# An antibody Fv on a helix-turn-helix regulator, substitution by substitution

## The target and its site

The target is a helix-turn-helix transcriptional regulator from an uncultured *Acetatifactor* species, a kind of protein that typically binds DNA; the chain shown may be only one domain of it. The binder is an antibody Fv, with one heavy and one light variable domain. No one has measured these affinities: the structures and the outcomes below are all computed.

Target sequence: MLRRQIMNNPQFTWTVAKMAEQLHVSPGHLQLLYKQQFGLSCMDDVIACRIRKAKDLLLYTDHGISEIAEQYGYLYIEHFCRQFRKNTGMTPSQFRNTNSP

Starting antibody, heavy then light: VH: EVQLVESGGGLVQPGGSLRLSCATSGFTVGDSWMSWVRQAPGKGLVWIGEVWPVSDEINYTPSLKDQFTISRDNAKNTLYLQMNSLRAEDTAVYYCTRTERHRVGGTYQLTEYWGQGTLVTVSS VL: DIQMTQSPSSLSASVGDRVTITCRASQDVLNLLNWYQQKPGKAPKLLIYYANNLASGVPSRFSGSGSGTDFTFTISSLQPEDIATYYCQQLGDDPPTFGQGTKLEIK

The two are predicted to dock like this:
Amino acid sequence: MLRRQIMNNPQFTWTVAKMAEQLHVSPGHLQLLYKQQFGLSCMDDVIACRIRKAKDLLLYTDHGISEIAEQYGYLYIEHFCRQFRKNTGMTPSQFRNTNSP
Amino acid sequence: EVQLVESGGGLVQPGGSLRLSCATSGFTVGDSWMSWVRQAPGKGLVWIGEVWPVSDEINYTPSLKDQFTISRDNAKNTLYLQMNSLRAEDTAVYYCTRTERHRVGGTYQLTEYWGQGTLVTVSS
Amino acid sequence: DIQMTQSPSSLSASVGDRVTITCRASQDVLNLLNWYQQKPGKAPKLLIYYANNLASGVPSRFSGSGSGTDFTFTISSLQPEDIATYYCQQLGDDPPTFGQGTKLEIK
């Protein structure tokens, strides 16, 4: 249930506290259960979902890098670019240029 | 009005520990992108680490990660830098910073605030 | 880590001169590069953000250009109050590293 909400709404301001409140469990208990069931932390899952959707926009649209960052909940373009590079090994611009038709 | 004031610097022996504070006003610490930067006497700027707004993601320069810990206390509106196992090369002025983005007429502008720094001297 | 190399390490110029400082990143940092001015005994001050955007209250004689790996900072007409050390910082990759600095003096 929670993971499906993350996948559908990666732009939402997810925090461990908000997720735990929604499930009526402590933050520590949520972290344990989520990692036990899915093999990664809930915040890592949010980040992975944001990056996956950002890749789609980079490949299939002309949207600017800052527009994509804003659409997926990044307050600062630097933070988007640094997370994108951490997760993909390249900048958003390199990804688009290397993988575009 | 945004203000940042570092404190907690001083003379410490090699191997010692020290906790620096960055007292803030004019903004909420938990909503802010904040950083620590140091500068050894006569040398350049070295980025230490940061905390991101909302998510509380904390990042460090890899070589400093085992020695330094960043934390914040939202109730006291204060950012901290815990320094352990200090060595002579850690002698520096330590600055805290805050970066903010705001809209002016449909575009975004950046402002960055720096404290005046606090000196840490590691000497036997 | 992305290494930032500034050139020159120091320079002397006369009032009214055009001054140019360059910064080279070891890898692509898009336009995510800042320029700082630091006067003796003071904290650094942000002058230029995202390669070419002037920070609030910064005189128009300061400008920046570049993207990717090669960046340029320019003072169009040097003033006496511009004596300082200038630093670039990249924010495109972890950790966000500074250049080594360029010390600017008046002849």
């Amino acid at each position: 249930m929670l993971r499906r909400q993350i996948m559908n709404n990666p732009q939402f301001t997810w925090t461990v506290a908000k997720m735990a409140e929604q499930l009526h469990v402590s933050p520590g208990h949520l972290q344990l259960l989520y990692k036990q069931q899915f093999g990664l932390s809930c915040m890592d899952d949010v980040i992975a979902c944001r990056i996956r959707k950002a890749k789609d926009l980079l490949l299939y649209t002309d949207h600017g890098i800052s527009e994509i960052a804003e659409q997926y909940g990044y307050l600062y373009i630097e933070h988007f670019c640094r997370q994108f590079r951490k997760n993909t090994g390249m900048t958003p611009s390199q990804f688009r240029n290397t993988n575009s038709p | 009005e945004v203000q940042l004031v570092e404190s907690g610097g001083g003379l410490v022996q090699p191997g010692g520990s020290l906790r620096l504070s960055c007292a803030t006003s004019g903004f909420t610490v938990g909503d802010s992108w904040m950083s620590w930067v140091r500068q050894a006497p006569g040398k350049g700027l070295v980025w230490i680490g940061e905390v991101w707004p909302v998510s509380d993601e904390i990042n460090y320069t890899p070589s400093l990660k085992d020695q330094f810990t960043i934390s914040r206390d939202n109730a006291k509106n204060t950012l901290y830098l815990q320094m352990n196992s200090l060595r002579a090369e850690d002698t520096a002025v330590y600055y805290c910073t805050r970066t903010e983005r705001h809209r002016v007429g449909g575009t975004y502008q950046l402002t960055e605030y720096w404290g005046q720094g606090t000196l840490v001297t590691v000497s036997s | 880590d992305i290494q930032m190399t500034q050139s020159p390490s120091s320079l002397s110029a006369s009032v009214g001169d055009r001054v140019t400082i360059t910064c080279r990143a070891s890898q692509d940092v898009l336009n995510l590069l800042n320029w700082y001015q630091q006067k003796p005994g003071k904290a650094p001050k942000l002058l230029i953000y995202y390669a070419n955007n002037l920070a609030s209250g910064v005189p128009s004689r300061f400008s920046g250009s570049g993207s990717g790996t090669d960046f340029t900072f320019t003072i169009s007409s040097l003033q006496p109050e511009d004596i300082a050390t200038y630093y670039c910082q990249q924010l495109g990759d972890d950790p966000p590293t500074f250049g080594q600095g360029t010390k600017l003096e008046i002849k």

Residues are numbered sequentially along each chain, not by an antibody scheme.

The site has three characters. Target L75, Y76 and I77 offer a greasy, partly aromatic surface. Target R82, R85 and K86 make a basic stretch, with the acids E70 and E78 nearby. Target T91, S93 and Q94 form a polar edge.

In the starting model, heavy W33 and L110 packed on Y76, and heavy R101 hydrogen-bonded to the backbone of L75. Heavy E50 and light D94 formed salt bridges with R82, and light D93 formed one with R85. Light L30 and L32 covered C81, with L30 also reaching T91.

## Light CDR-L1 and heavy CDR-H2

The first candidate carried light L30->R. This substitution appeared, in the predictions, to impair binding to the target severely, and the starting design remained the incumbent. L30 had packed on target C81 and T91; with arginine there, the model found no reliable placement for the antibody, so there were no new contacts to read. A likely reason is charge, since R30 adds a positive group to a site already rich in arginine and lysine.

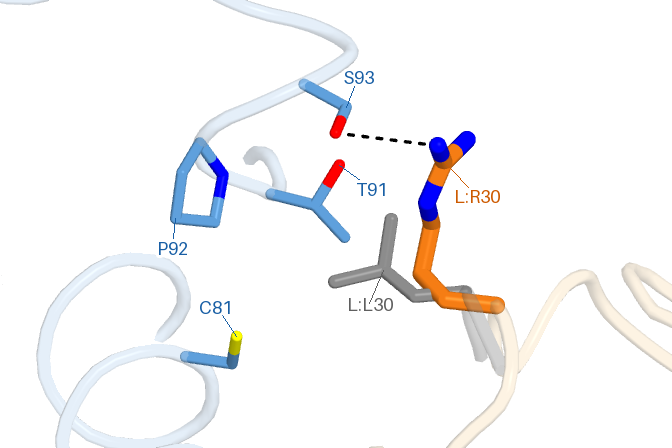
Light L30->R near target C81, T91, P92 and S93, with the old side chain in gray, the new one in orange and the target's residues in blue. Here and below, any dashes link polar atoms that lie close in one sampled model; only those that persist from model to model count as bonds in the text.

The next candidate carried heavy V54->N. Modelled in complex with the target, it was seemingly a stronger binder, and N54 was carried forward. V54 had packed on target T13, whereas N54 only grazed T13 and T15. Nearby, heavy D56 gained a hydrogen bond to the backbone of V16, while heavy E57 lost one to Q83. Perhaps a polar side chain simply sits more comfortably beside two threonines than valine does.

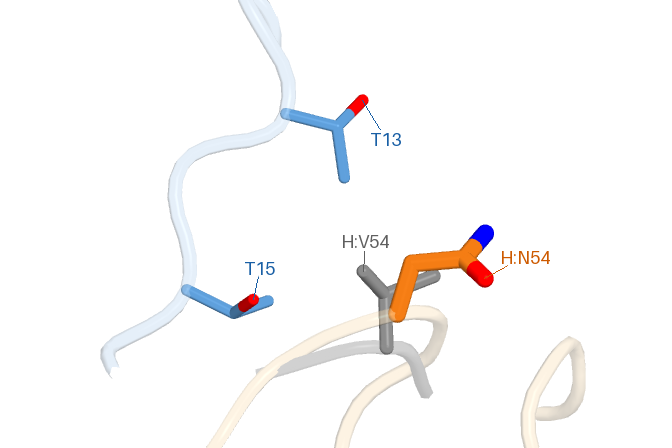
Heavy V54->N near target T13 and T15.

Another candidate put light D28->T on the new incumbent. Within the binder, this change was predicted to decrease affinity for the target by a wide margin, so D28 stayed. The backbone of D28 had hydrogen-bonded to target R85, but the T28 model gave no dependable pose. Because that bond did not use the side chain, the contacts do not explain so large a loss.

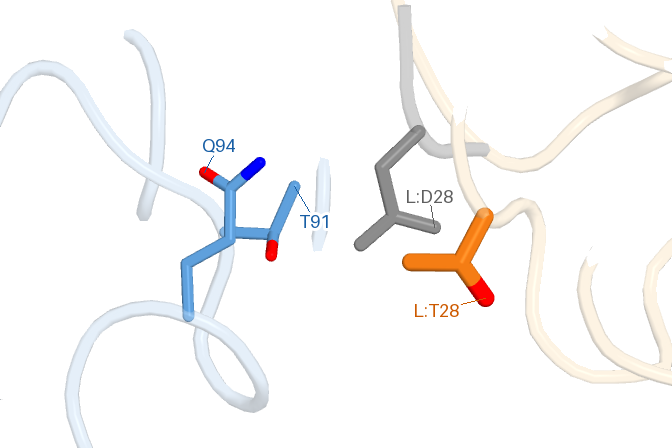
Light D28->T near target T91 and Q94.

Three heavy-chain substitutions then came together: W52->H, N54->Q and R101->L. Consider them as a set, which was predicted to worsen binding greatly; the incumbent stood. W52 had packed on target H79 and hydrogen-bonded to it, N54 had skimmed T13 and T15, and R101 had packed on L75 and Y76 while hydrogen-bonding to the backbone of L75. No trustworthy pose replaced these contacts. Leucine cannot make R101's side-chain hydrogen bond, which may have contributed, but the three changes cannot be separated.

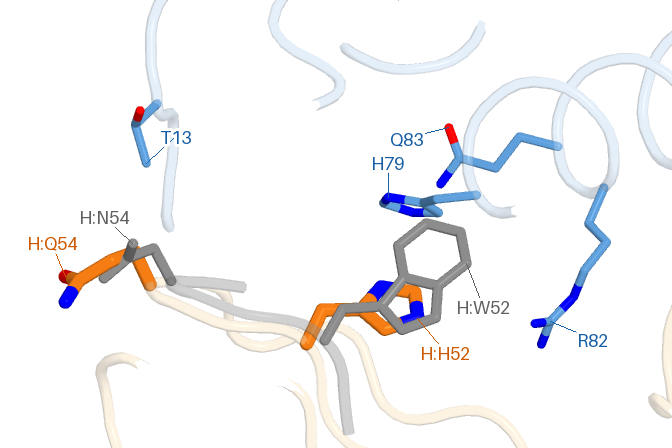
Heavy W52->H and N54->Q near target T13, H79, R82 and Q83.

The following candidate returned to light position 30 with L30->F. For this variant, the interface with the target was predicted to bind worse, and L30 was kept. F30 left C81 and T91 and packed on target I65 instead. Heavy R103 gained a salt bridge with E70, but heavy D56 lost its hydrogen bond to the V16 backbone. The larger ring may have been too bulky for the place leucine had filled.

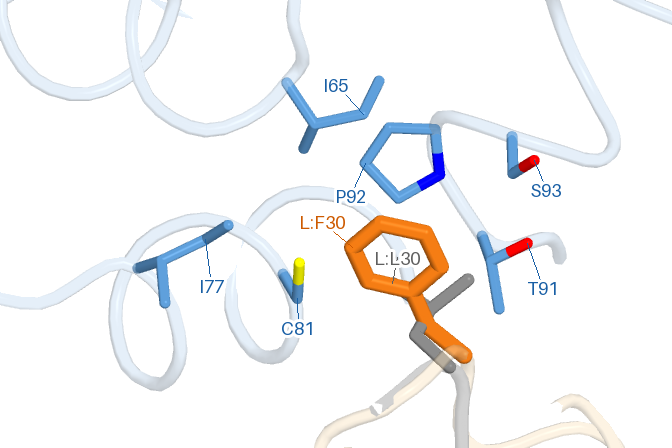
Light L30->F near target I65, I77, C81, T91, P92 and S93.

## The light-chain centre and its neighbours

Two light-chain substitutions came next, Y50->Q and P96->L. Of this pair, the predictions noted improved affinity for the target, and both changes joined the incumbent. Y50 had packed on target I77 and E78 and hydrogen-bonded to E78; Q50 kept only the hydrogen bond. L96 packed on R82, as P96 had. Elsewhere, heavy W52 lost its hydrogen bond to H79 and light D94 lost its packing on R82. With fewer contacts overall, the model does not show why the pair ranked higher, or which member mattered.

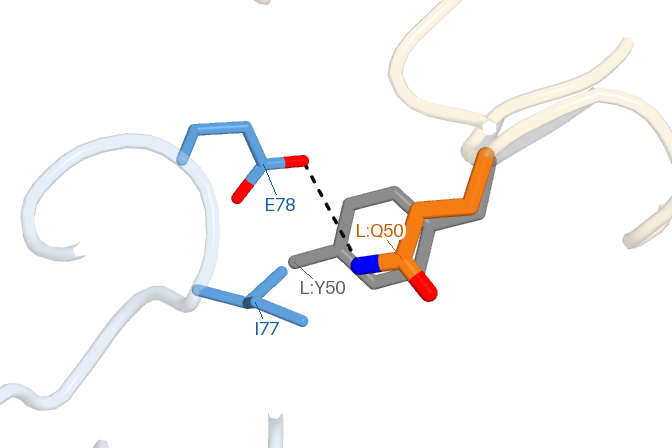
Light Y50->Q near target I77 and E78.

The next candidate combined heavy S55->Y with light L30->D. Together they appeared, by prediction, to have no real effect on binding to the target, and neither was adopted. S55 had no steady contact, and Y55 merely brushed target R50, G73 and Y74. D30 gave up C81 but hydrogen-bonded to T91 and S93. Heavy E57 gained a salt bridge with K86, heavy W52 regained its hydrogen bond to H79, and light D28 packed on Q94, while heavy P53 came away from L75 and Y76. These gains and losses may have roughly cancelled.

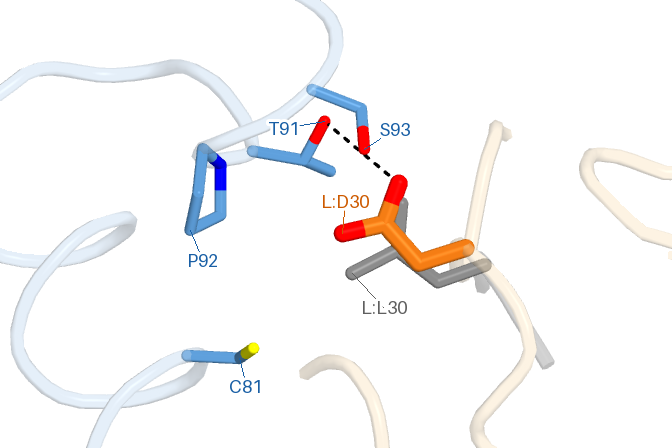
Light L30->D near target C81, T91, P92 and S93.

Light G92->K was tried next. The variant, modelled in complex with the target, was seemingly a weaker binder, and G92 remained. The backbone of G92 had hydrogen-bonded to target R85; K92 instead placed a like charge close to that arginine. Light Q27 and D28 also lost their hydrogen bonds to R85, and L30 left C81. Heavy W52 gained a hydrogen bond to H79, and heavy R101 a salt bridge with E70. Repulsion between K92 and R85 is the likeliest explanation.

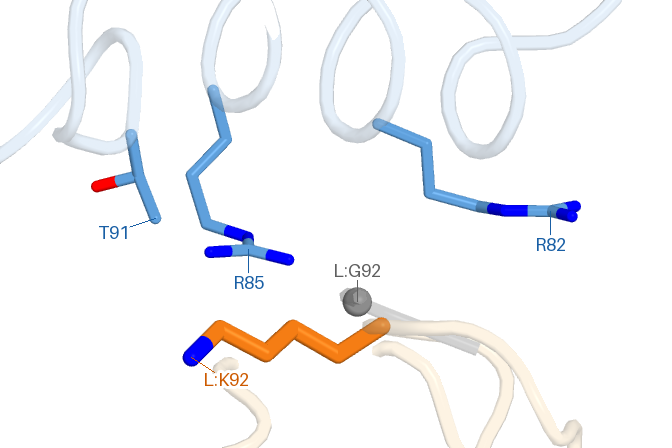
Light G92->K near target R82, R85 and T91.

The same light position changed again in a candidate pairing heavy N54->S with light G92->Y. Within the binder, these changes were predicted to decrease affinity for the target sharply, and the incumbent held. S54 only skimmed target T13 and T15, where N54 had packed on T13. Y92 packed on T91, but the pose shifted, and the hydrogen bonds from G92, Q27 and D28 to R85 all disappeared, as did L30's packing on C81. The bulk of tyrosine in place of glycine may have forced the shift, though S54 cannot be excluded.

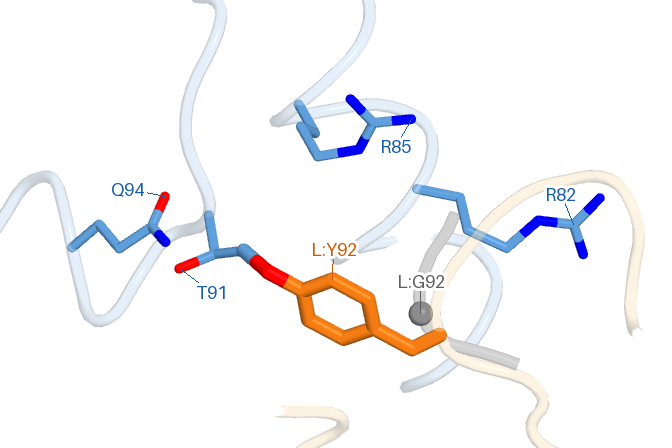
Light G92->Y near target R82, R85, T91 and Q94.

## Around target Y76, E78 and H79

Two heavy-chain tryptophans changed in the next candidate, W33->I and W52->H. Consider the pair, which was predicted to worsen binding; both tryptophans stayed. W33 had packed on target Y76 and E78, but I33 reached only Y76. W52 had covered Y76, E78 and H79, but H52 kept only H79. The backbone of heavy D31 gained a hydrogen bond to Y76, while light Q50 lost its bond to E78. Smaller side chains probably covered less of this surface.

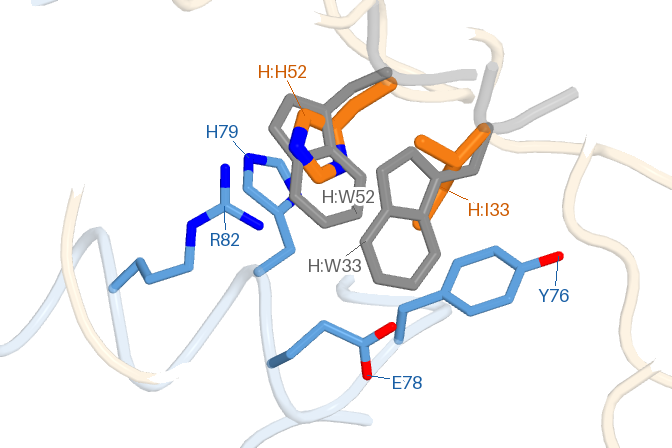
Heavy W52->H and W33->I near target Y76, E78, H79 and R82.

A light-chain pair followed, Q27->L and Q50->K. For this variant, the interface with the target was predicted to bind worse, and both glutamines were retained. Q27 had hydrogen-bonded to target R85, and L27 made no steady contact. Q50 had hydrogen-bonded to E78, and K50 only grazed I77 and E78. Leucine's nonpolar side chain cannot replace the bond to R85, which may be part of the reason.

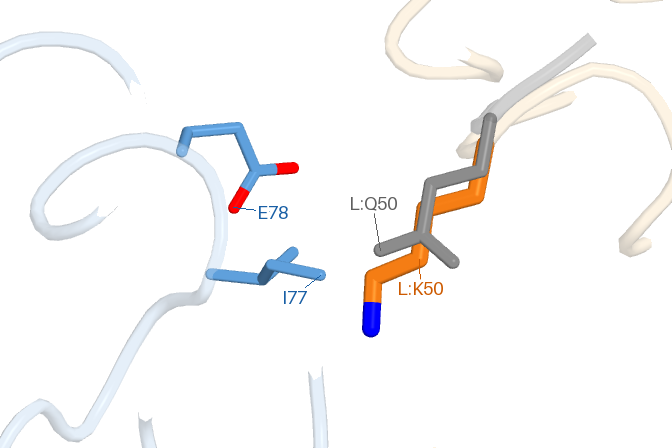
Light Q50->K near target I77 and E78.

## CDR-L1 along the polar edge

Three CDR-L1 substitutions were then made together: D28->T, L30->D and L32->T. Of this set, the predictions noted improved affinity for the target, and all three were carried forward. T28 kept the backbone hydrogen bond to target R85 and packed on Q94. D30 exchanged C81 for packing and hydrogen bonds at T91 and S93, including one to the S93 backbone. T32 still packed on E78 and C81. Heavy E57 gained a salt bridge with K86, and light Q50 packed on I77 but lost its bond to E78; heavy P53 left L75 and Y76. An acidic, hydrogen-bonding side chain plausibly suits this polar edge, but the three effects are not separable.

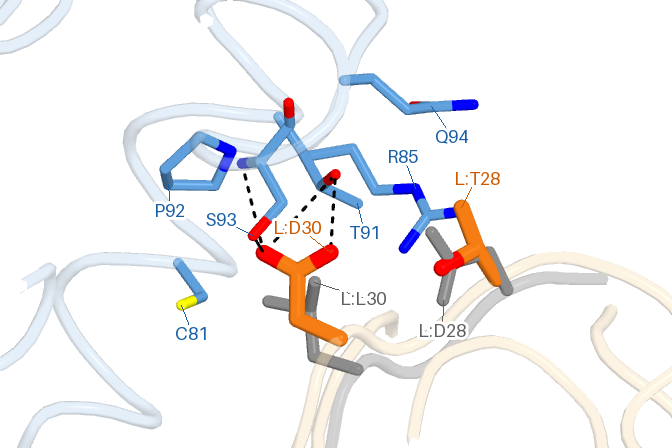
Light L30->D and D28->T near target C81, R85, T91, P92, S93 and Q94.

Light Q27->D was tested on that incumbent. It appeared, by prediction, to have no real effect on binding to the target, and Q27 stayed. The hydrogen bond to target R85 became a salt bridge. Either polar side chain seemingly satisfies the arginine.

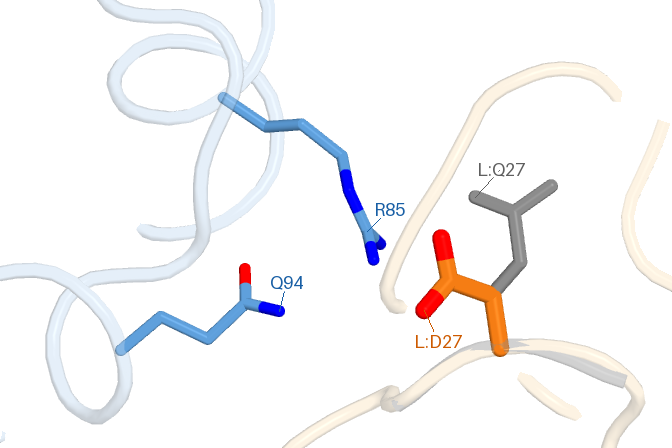
Light Q27->D near target R85 and Q94.

## Heavy CDR-H3 and the CDR-H2 rim

The next candidate carried heavy Y108->Q. Modelled in complex with the target, it was seemingly no different as a binder, and Y108 was kept. Y108 had only brushed target E70, and Q108 made no steady contact. Light Q27 also lost its hydrogen bond to R85. So slight a contact at 108 probably had little to give up.

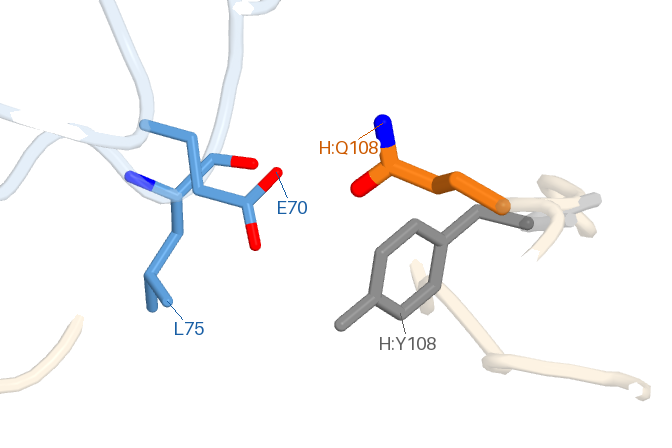
Heavy Y108->Q near target E70 and L75.

Another candidate combined heavy W52->M and N54->H with light L96->G. Within the binder, these changes were predicted to decrease affinity for the target, and none was adopted. M52 still packed on target H79, and H54 packed on T13, but G96 lost L96's contact with R82. Heavy P53 regained L75 and Y76, and heavy E57 hydrogen-bonded to H79, while heavy W33 left H79. Glycine has no side chain with which to cover R82, a possible cause among three.

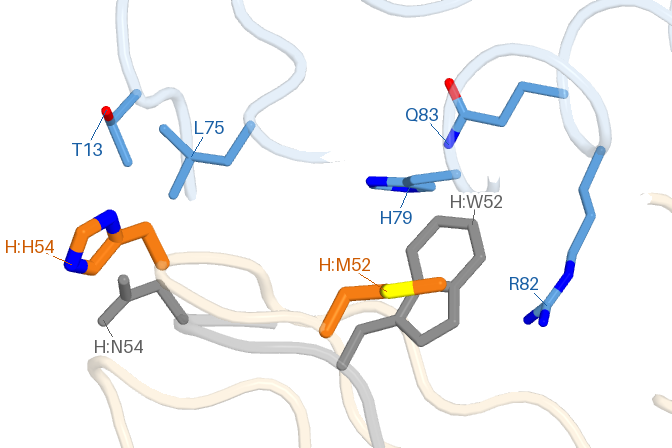
Heavy W52->M and N54->H near target T13, L75, H79, R82 and Q83.

## The assembled interface

The overall best is the incumbent that emerged from the CDR-L1 triple. It carries heavy V54->N and light D28->T, L30->D, L32->T, Y50->Q and P96->L. It was predicted to be a far stronger binder than the starting design, though its modelled interface is only moderately confident.

Final antibody, heavy then light: VH: EVQLVESGGGLVQPGGSLRLSCATSGFTVGDSWMSWVRQAPGKGLVWIGEVWPNSDEINYTPSLKDQFTISRDNAKNTLYLQMNSLRAEDTAVYYCTRTERHRVGGTYQLTEYWGQGTLVTVSS VL: DIQMTQSPSSLSASVGDRVTITCRASQTVDNTLNWYQQKPGKAPKLLIYQANNLASGVPSRFSGSGSGTDFTFTISSLQPEDIATYYCQQLGDDPLTFGQGTKLEIK

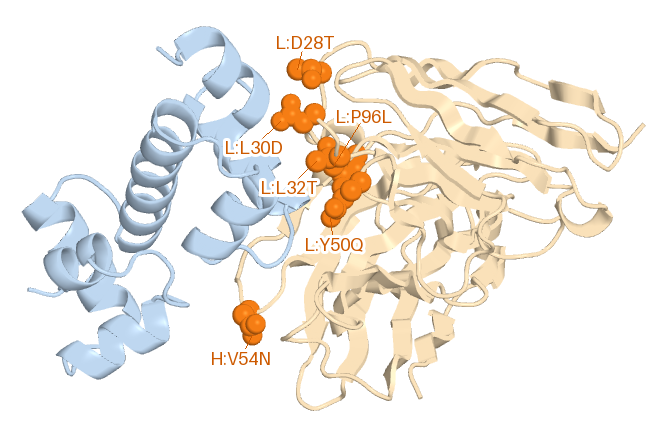
The whole final complex, with the target in pale blue, the binder in pale orange and the side chains that differ from the start as orange spheres.

## What this target wants from a binder

The predictions favor broad aromatic and greasy cover over target Y76 and H79, from heavy W33, W52 and L110. Every set that replaced W52 ranked lower, though always alongside other changes. Heavy R101, reaching the L75 backbone, also looks worth keeping, on similarly shared evidence.

The basic stretch calls for acids and polar groups: heavy E50 and light D94 at R82, light D93 at R85, and heavy E57 at K86. Light 27 can be glutamine or aspartate. Light 92 is best left as glycine, since lysine ranked lower alone and tyrosine did so in a pair.

Along T91 and S93, light 30 should avoid arginine and phenylalanine. Aspartate there was neutral in one combination and part of an improvement in another. Threonine at light 28 is favored only together with D30 and T32; alone it ranked far lower.

Asparagine is the favored choice at heavy 54, while glutamine, serine and histidine appeared only in sets that lost ground. Light Q50 and L96 arrived together in a favorable pair, and the sets containing K50 or G96 ranked lower. Heavy 108 seems free to vary. Above all, the predictions warn against adding positive charge beside R82 and R85.